The surface covered by the binder was a long, largely hydrophobic strip formed by helices from the two ends of the target chain, with aromatic side chains along its length and charged ones at its margins. The target was a chromosome segregation ATPase from Yersinia enterocolitica, possibly a single domain of it, and the binder was a 73-residue miniprotein. All structures were predicted, and every verdict on binding was computed from them rather than measured.

Target sequence: MNGHNKVQDMLSDLQGRYTKLLSDFEKLKEYQYQINLLEKKAHQDHAARETLLRLDAAFPNGLKHEKIKLMGGISQMKMQFKQLETQIKNI

Starting binder sequence: SESLEGLSPEEKAEVLERRANKRGAAKLRKQNKKTDKMIAKLKKMPPSKATAKTIAFLRKIQKLQRKIIKLLQ

Predicted starting complex, target first:
């Protein structure tokens, strides 16, 4: 496989990881927004309390765990980014 | 030494989370600076579709990382 194909393969892989990271970020942003909104209401609003319980079931390890997953995806992209940087410097 | 002294468990957890967020944000800022250098190198090359796609993709990554930095604050 020549150098053009290797760079294109690396970009394709990074594109996939970017799409996953963006999805994880959007889910985390929505989760954080909903928790902040609903925790203020949950003491007095049964629908808010029920929604918060469903969010807790969907994210059983909480907001901190989801942040850790996001940073893990960033670390994986950083490793591939360094590989891409090396290939570009050799051009 | 005194930064965590006398704090409740809940207060310690908040301080540690803020520190972790600051470290993550700093890593992303450094990554964006390295990306600026990579883009600059690519702009010195003769124009091509492959180079333009690479620059556009690198800028998408920088934008996402800036959004993540805001989330970590």
């Amino acid at each position: 496989m020549n150098g053009h194909n290797k760079v294109q393969d690396m970009l394709s892989d990074l594109q996939g990881r970017y799409t996953k990271l963006l999805s994880d970020f959007e889910k985390l942003k929505e989760y954080q927004y909903q928790i902040n909104l609903l925790e203020k209401k949950a003491h007095q609003d049964h629908a808010a309390r029920e929604t918060l319980l469903r969010l807790d079931a969907a994210f059983p390890n909480g907001l901190k765990h989801e942040k850790i997953k996001l940073m893990g995806g960033i670390s994986q992209m950083k490793m591939q980014f360094k590989q891409l940087e090396t290939q570009i410097k050799n051009i | 030494s005194e930064s965590l002294e006398g704090l409740s468990p809940e207060e310690k957890a908040e301080v540690l989370e803020r520190r972790a967020n600051k470290r993550g944000a700093a890593k992303l800022r450094k990554q964006n600076k390295k990306t600026d250098k990579m883009i600059a190198k690519l702009k010195k090359m003769p124009p091509s579709k492959a180079t333009a796609k690479t620059i556009a993709f690198l800028r998408k990554i920088q934008k996402l990382q800036r959004k993540i930095i805001k989330l970590l604050q």

In the starting model, the binder's second helix laid Phe57, Leu58, Ile61, Leu64, Ile68 and Leu71 along the strip, which included target Tyr18, Phe25 and Phe81. Its first helix ran from target Lys67, where binder Glu17 formed a salt bridge, to target Lys89. Each variant was made from, and compared with, the best design up to that point, here called the working design.

Q65S shortened Gln65, a residue of the binder's second helix with no consistent partner on the target. The variant ranked worse and could not be placed reliably on the target. The contacts did not explain this, although serine's low helix propensity may have contributed.

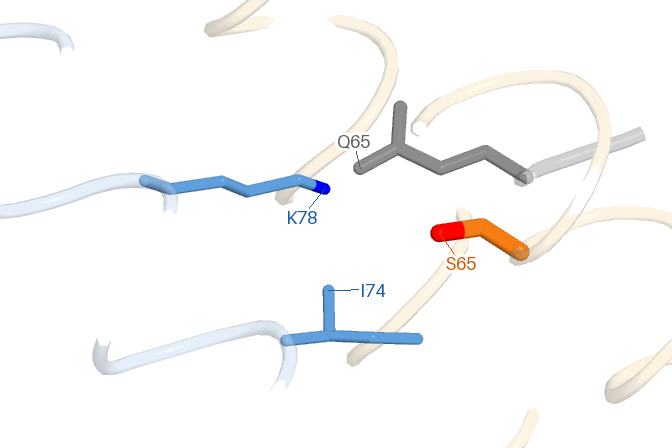
Q65S beside target Ile74 and Lys78, with the old side chain in gray, the new one in orange and target residues in blue. Dashes in these pictures mark polar contacts in a single prediction; the text counts only contacts that most of the models share.

In the binder's first helix, M38Y replaced a methionine that lay against target Glu85 and Ile88. Predicted binding was reduced, and the model settled on no dependable arrangement of the chains. A rigid ring may have fitted poorly where a flexible chain could adapt.

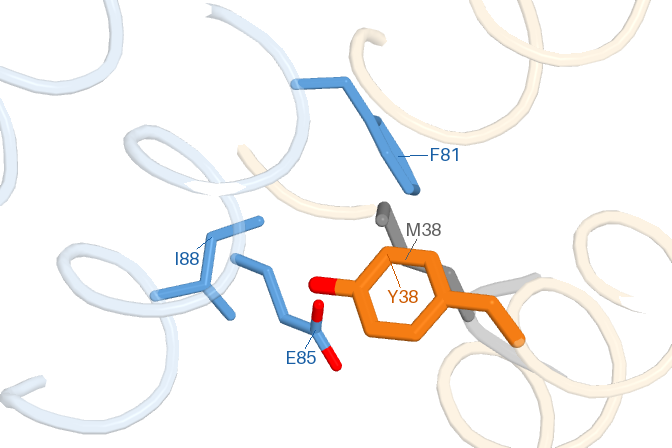
M38Y with target Phe81, Glu85 and Ile88.

L28H and L58F together altered two binder leucines, which rested on target Ile74 and Phe81, respectively. The modelled interface deteriorated sharply, leaving no trustworthy pose. A polar group on a hydrophobic patch and extra bulk beside target Phe81 were both plausible causes, but this variant could not separate them.

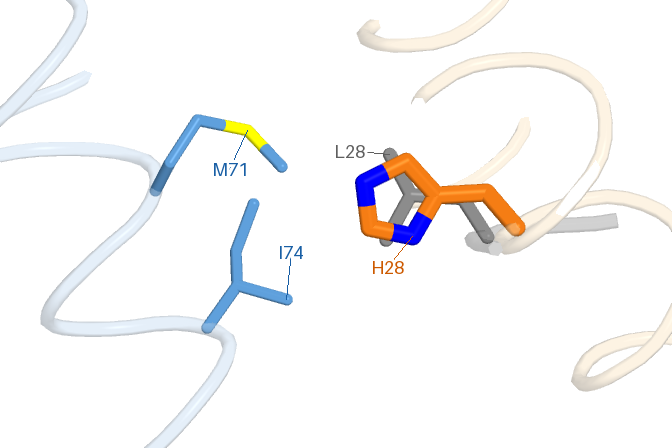
L28H near target Met71 and Ile74, with the variant superimposed on the earlier design's pose.

K41Q was paired with M45Y. Binder Lys41 had leaned on target Lys89 and hydrogen-bonded to the backbone of Ile88 and Lys89, while Met45, in the binder's loop, touched target Ile91. Predicted binding was essentially unchanged, and neither mutation was kept. Gln41 only grazed target Lys89, whereas Tyr45 retained the Ile91 contact and hydrogen-bonded to the Ile88 backbone, so a gain at one position may have offset a loss at the other.

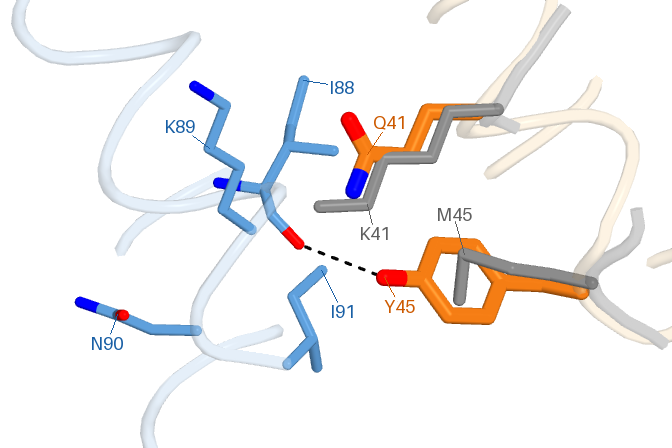
K41Q and M45Y alongside target Ile88, Lys89, Asn90 and Ile91.

Another variant combined N21H, at a binder asparagine in marginal contact with target Lys67, and K67W, at the binder's own Lys67, which lay against target Phe25. The pair was predicted to impair binding. With the resulting pose uncertain, neither a structural reason nor a responsible mutation could be identified.

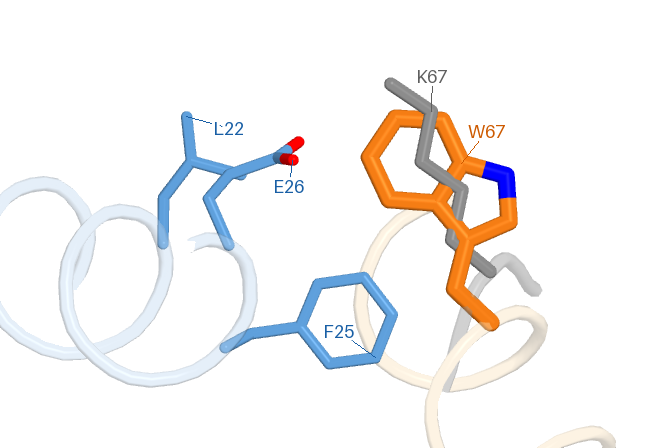
Binder mutation K67W with target Leu22, Phe25 and Glu26.

K41E reversed the charge of the binder lysine near target Ile88 and Lys89, while L64A trimmed a leucine nestled among target Tyr18, Leu21, Leu22 and Phe25. The modelled interaction became weaker, and no reliable complex emerged. Either mutation could have been responsible, since glutamate cannot donate lysine's side-chain hydrogen bonds and alanine fills much less space than leucine.

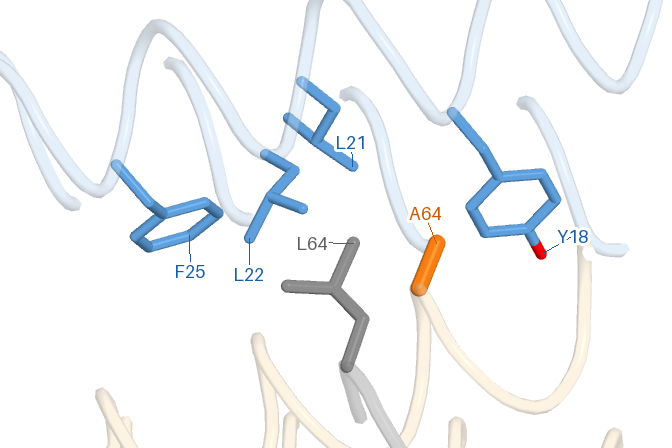
L64A among target Tyr18, Leu21, Leu22 and Phe25.

Q31Y and T35M changed two polar residues, a turn apart on the binder's first helix, that both touched target Phe81. The modelled interface improved, and this variant became the working design. Tyr31 lay against target Ile74 and Lys78, and Met35 also reached Lys78, suggesting that the larger side chains covered more nonpolar surface, including the lysine's hydrocarbon stem. Their separate contributions were not resolved here. Elsewhere, binder Leu28 exchanged target Ile74 for Met71, binder Met38 gained target Lys82, and binder Lys34 approached the similarly charged target Lys78.

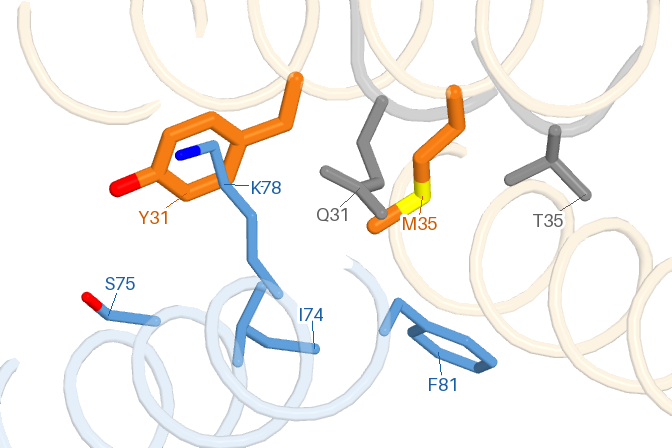
Q31Y and T35M facing target Ile74, Ser75, Lys78 and Phe81.

In this working design, binder Lys41 formed a salt bridge with target Glu85 and sat near target Lys89, while binder Met45 rested on target Ile88 and Lys89. K41D and M45E made both positions acidic. The variant ranked far worse and had no well-defined placement. Loss of the salt bridge and repulsion from target Glu85 offered a likely explanation, although removing the methionine's packing may also have mattered.

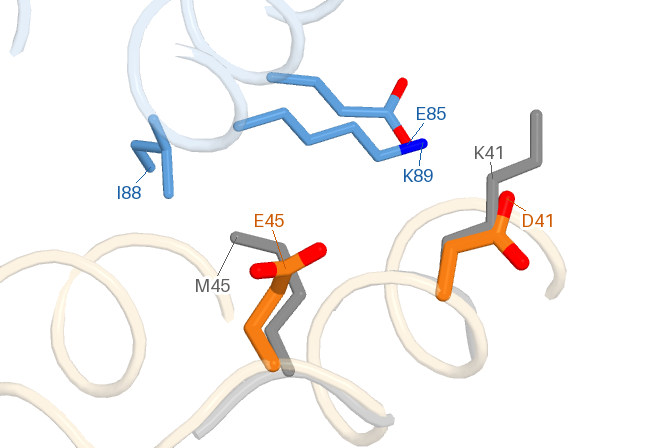
K41D and M45E with target Glu85, Ile88 and Lys89.

K41R exchanged the same binder lysine, the partner of target Glu85, for arginine. Predicted binding was greatly improved, and the mutation joined Q31Y and T35M in the working design. Arg41 kept the salt bridge and remained near target Lys89, while binder Leu28 regained target Ile74. Such similar contacts did not account for the size of the gain, but arginine's longer reach and broad guanidinium group may have engaged the carboxylate with better geometry.

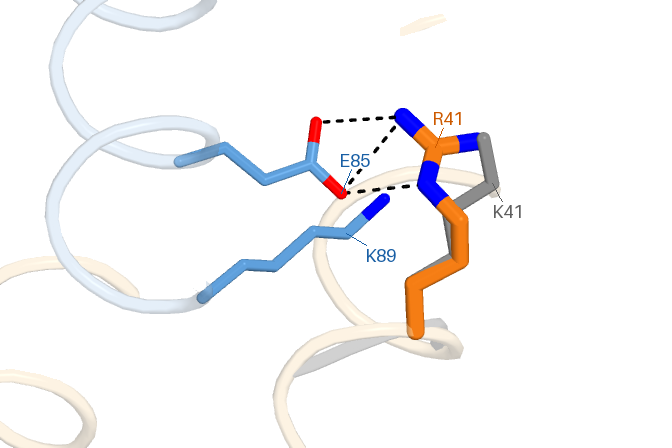
K41R beside target Glu85 and Lys89.

L16E placed a negative charge on the binder's first helix, at a leucine that made no lasting contact with the target. The variant ranked about level with the working design and was not retained. Glu16 likewise found no partner, which probably explained the indifference, although binder Leu28 lost its contact with target Ile74.

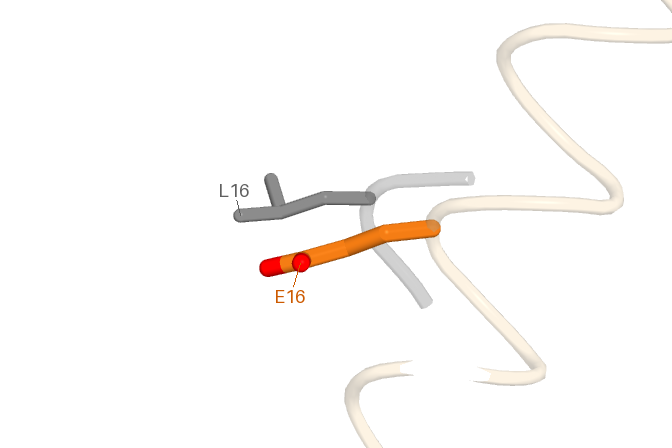
L16E on the binder, with no target residue near enough to be drawn.

L64W enlarged binder Leu64, which now touched target Leu21, Leu22 and Phe25. The modelled interaction was about as strong as before, so leucine stayed. Trp64 met target Tyr18, Thr19 and Leu22 in a shifted pose. Binder Glu17 and Ala20 gained packing around target Lys64, Lys67 and Ile68, but binder Tyr31 left target Ile74 and Lys78. The large ring appeared to be accommodated by trading one set of contacts for another.

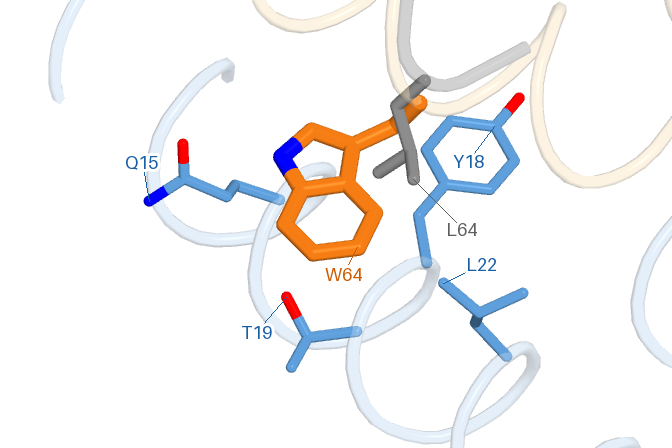
L64W with target Gln15, Tyr18, Thr19 and Leu22, the old binder superimposed on the new pose.

K37R, at a binder lysine with no regular target contact, was combined with L64Y at the leucine facing target Leu21, Leu22 and Phe25. Predicted binding hardly moved, and the working design stood. Arg37 merely brushed target Glu85, while Tyr64 lay on target Gln15, Tyr18 and Leu22. The pose shifted again, with gains at binder Glu17 and Ala20 perhaps balancing lost packing on target Met71 and Phe81.

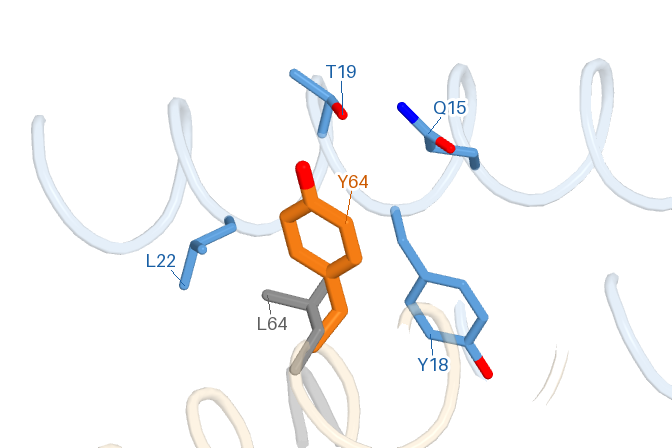
L64Y near target Gln15, Tyr18, Thr19 and Leu22, with the old binder overlaid on the new pose.

R41Y put an aromatic ring in place of the binder arginine that paired with target Glu85. The modelled interaction became much weaker, and the binder's position could no longer be assigned with confidence. Tyrosine cannot form that salt bridge, which suggested that positive charge mattered here. Glutamine had been tolerated earlier, but alongside M45Y and in a design that lacked the bridge.

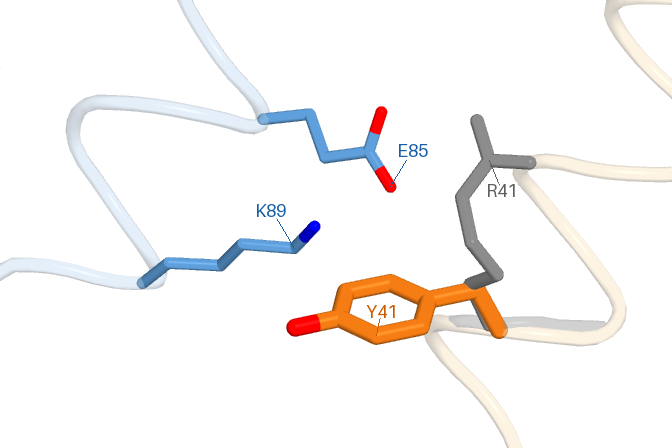
R41Y with target Glu85 and Lys89, the variant overlaid on the earlier design's pose.

L64F introduced phenylalanine at the binder position contacting target Leu21, Leu22 and Phe25. The ranking was effectively the same, and the mutation was set aside. Phe64 kept those partners and added target Tyr18, while binder Phe57 exchanged target Leu11 for Tyr18 and binder Leu71 lost target Gln32. This patch seemed to accept several large side chains without rewarding bulk beyond that of leucine.

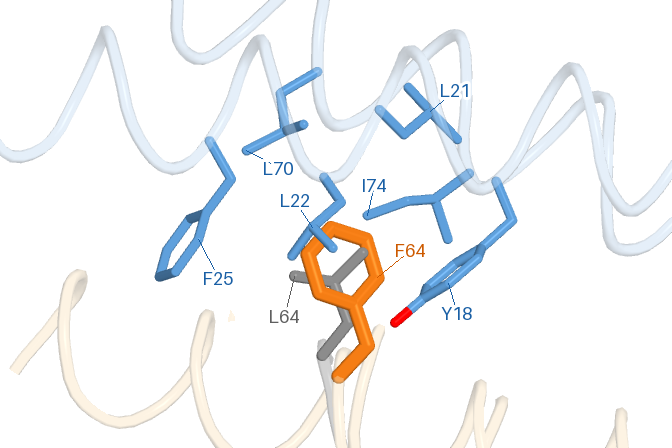
L64F with target Tyr18, Leu21, Leu22, Phe25, Leu70 and Ile74.

The same L64F mutation was then combined with L58F, at the binder leucine resting on target Phe81. Predicted binding was severely reduced. Phe58 touched target Phe81 and Leu84, Phe64 had the same partners as in the preceding variant, and binder Gln65 lost a contact with target Ile74 present in the working design. Because L64F alone had been neutral, the comparison implicated L58F, at least in this combination. The contacts, which included gains elsewhere, gave no clear reason. The ring may have disturbed the close fit of the helices, which would also agree with the result for L28H with L58F.

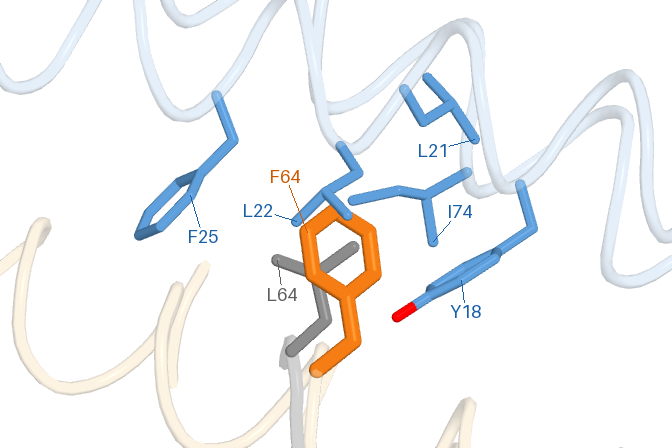
L64F in the double mutant, with target Tyr18, Leu21, Leu22, Phe25 and Ile74.

On the binder's second helix, K60E reversed the charge of a lysine lying against target Tyr18. Predicted binding stayed much the same, and the working design kept its lysine. Glu60 still rested on that tyrosine and added a hydrogen bond to it, while binder Thr54 gained target Phe81. With an uncharged partner, the sign of the charge probably mattered little.

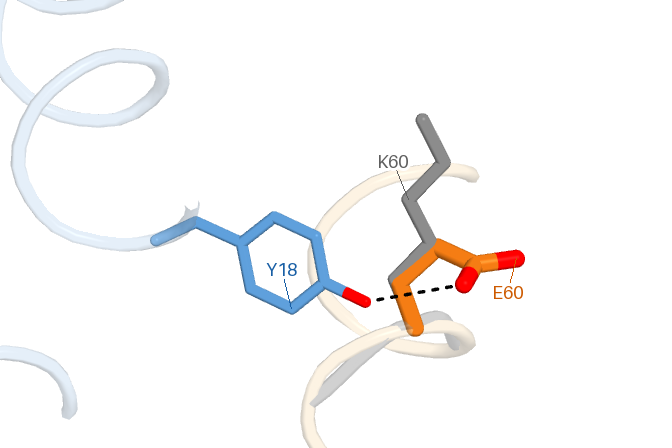
K60E beside target Tyr18.

Y31Q restored the original glutamine in place of the binder tyrosine lying on target Ile74 and Lys78. The modelled interface deteriorated markedly. Gln31 scarcely reached either residue, and new contacts elsewhere, including binder Met35 on target Phe81, did not compensate. With Met35 and Arg41 still present, the reversion isolated a contribution from Tyr31, probably the broad packing surface of its ring.

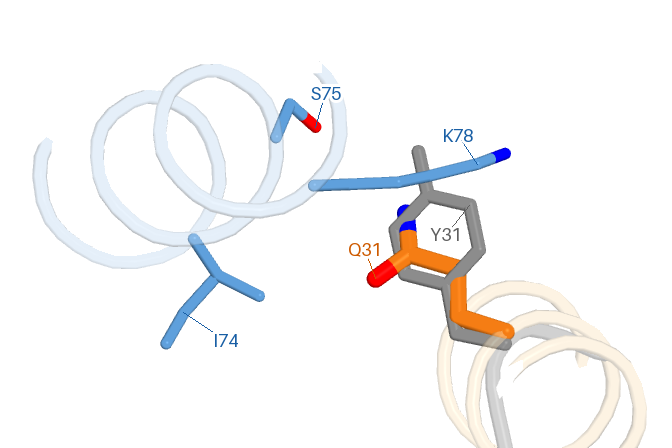
Y31Q facing target Ile74, Ser75 and Lys78.

Near the end of the binder's second helix, L71N replaced a leucine that touched target Phe25, Leu28, Lys29 and Gln32. The variant ranked roughly level with the working design and was not adopted. Asn71 remained against target Phe25 and hydrogen-bonded to Gln32, which may have made up for the lost packing.

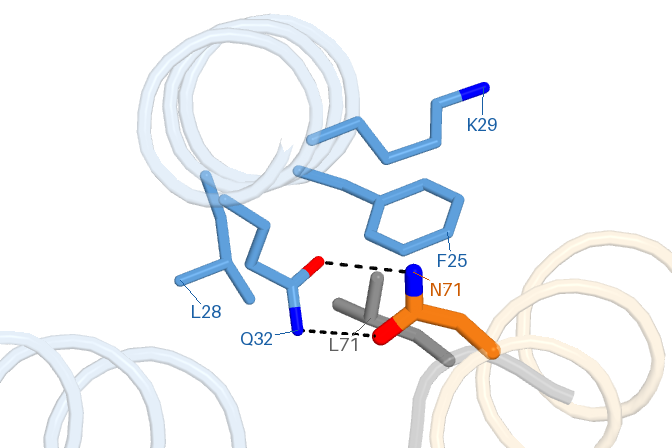
L71N with target Phe25, Leu28, Lys29 and Gln32.

The best design overall carried Q31Y, T35M and K41R. It ranked far better than the starting binder, and its interface was predicted with confidence.

Final binder sequence: SESLEGLSPEEKAEVLERRANKRGAAKLRKYNKKMDKMIARLKKMPPSKATAKTIAFLRKIQKLQRKIIKLLQ

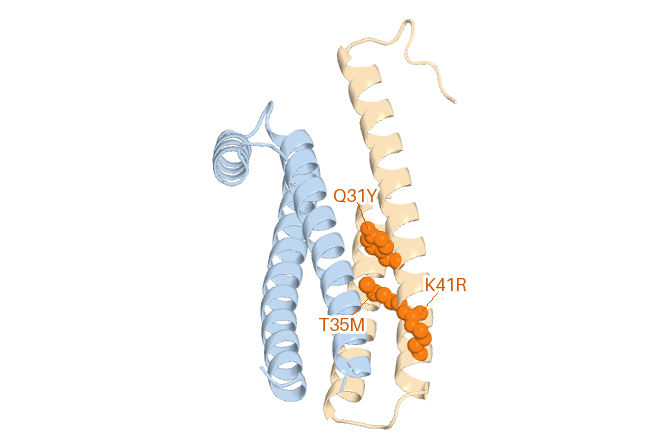
The whole final complex, with the target in pale blue, the binder in pale orange and the side chains changed by Q31Y, T35M and K41R as orange spheres.

Taken together, the predictions favored a binder whose second helix covered the hydrophobic strip with Phe57, Leu58, Ile61, Leu64 and Ile68, although positions 57, 61 and 68 were never varied. On the first helix, they favored tyrosine at position 31, against target Ile74 and Lys78, and arginine at position 41, paired with target Glu85, with binder Leu28 and Met38 supplying further packing. Binder Met35 was carried along without being tested alone. Position 64 accepted leucine or an aromatic ring, position 60 either charge, and position 71 a polar asparagine. The predictions argued against shortening binder Gln65 to serine, returning position 31 to glutamine, or placing aromatic rings at positions 38, 41 and probably 58. Acidic residues at binder positions 41 and 45, histidine at 21 or 28, alanine at 64 and tryptophan at 67 were also disfavored, though each was seen only alongside another mutation.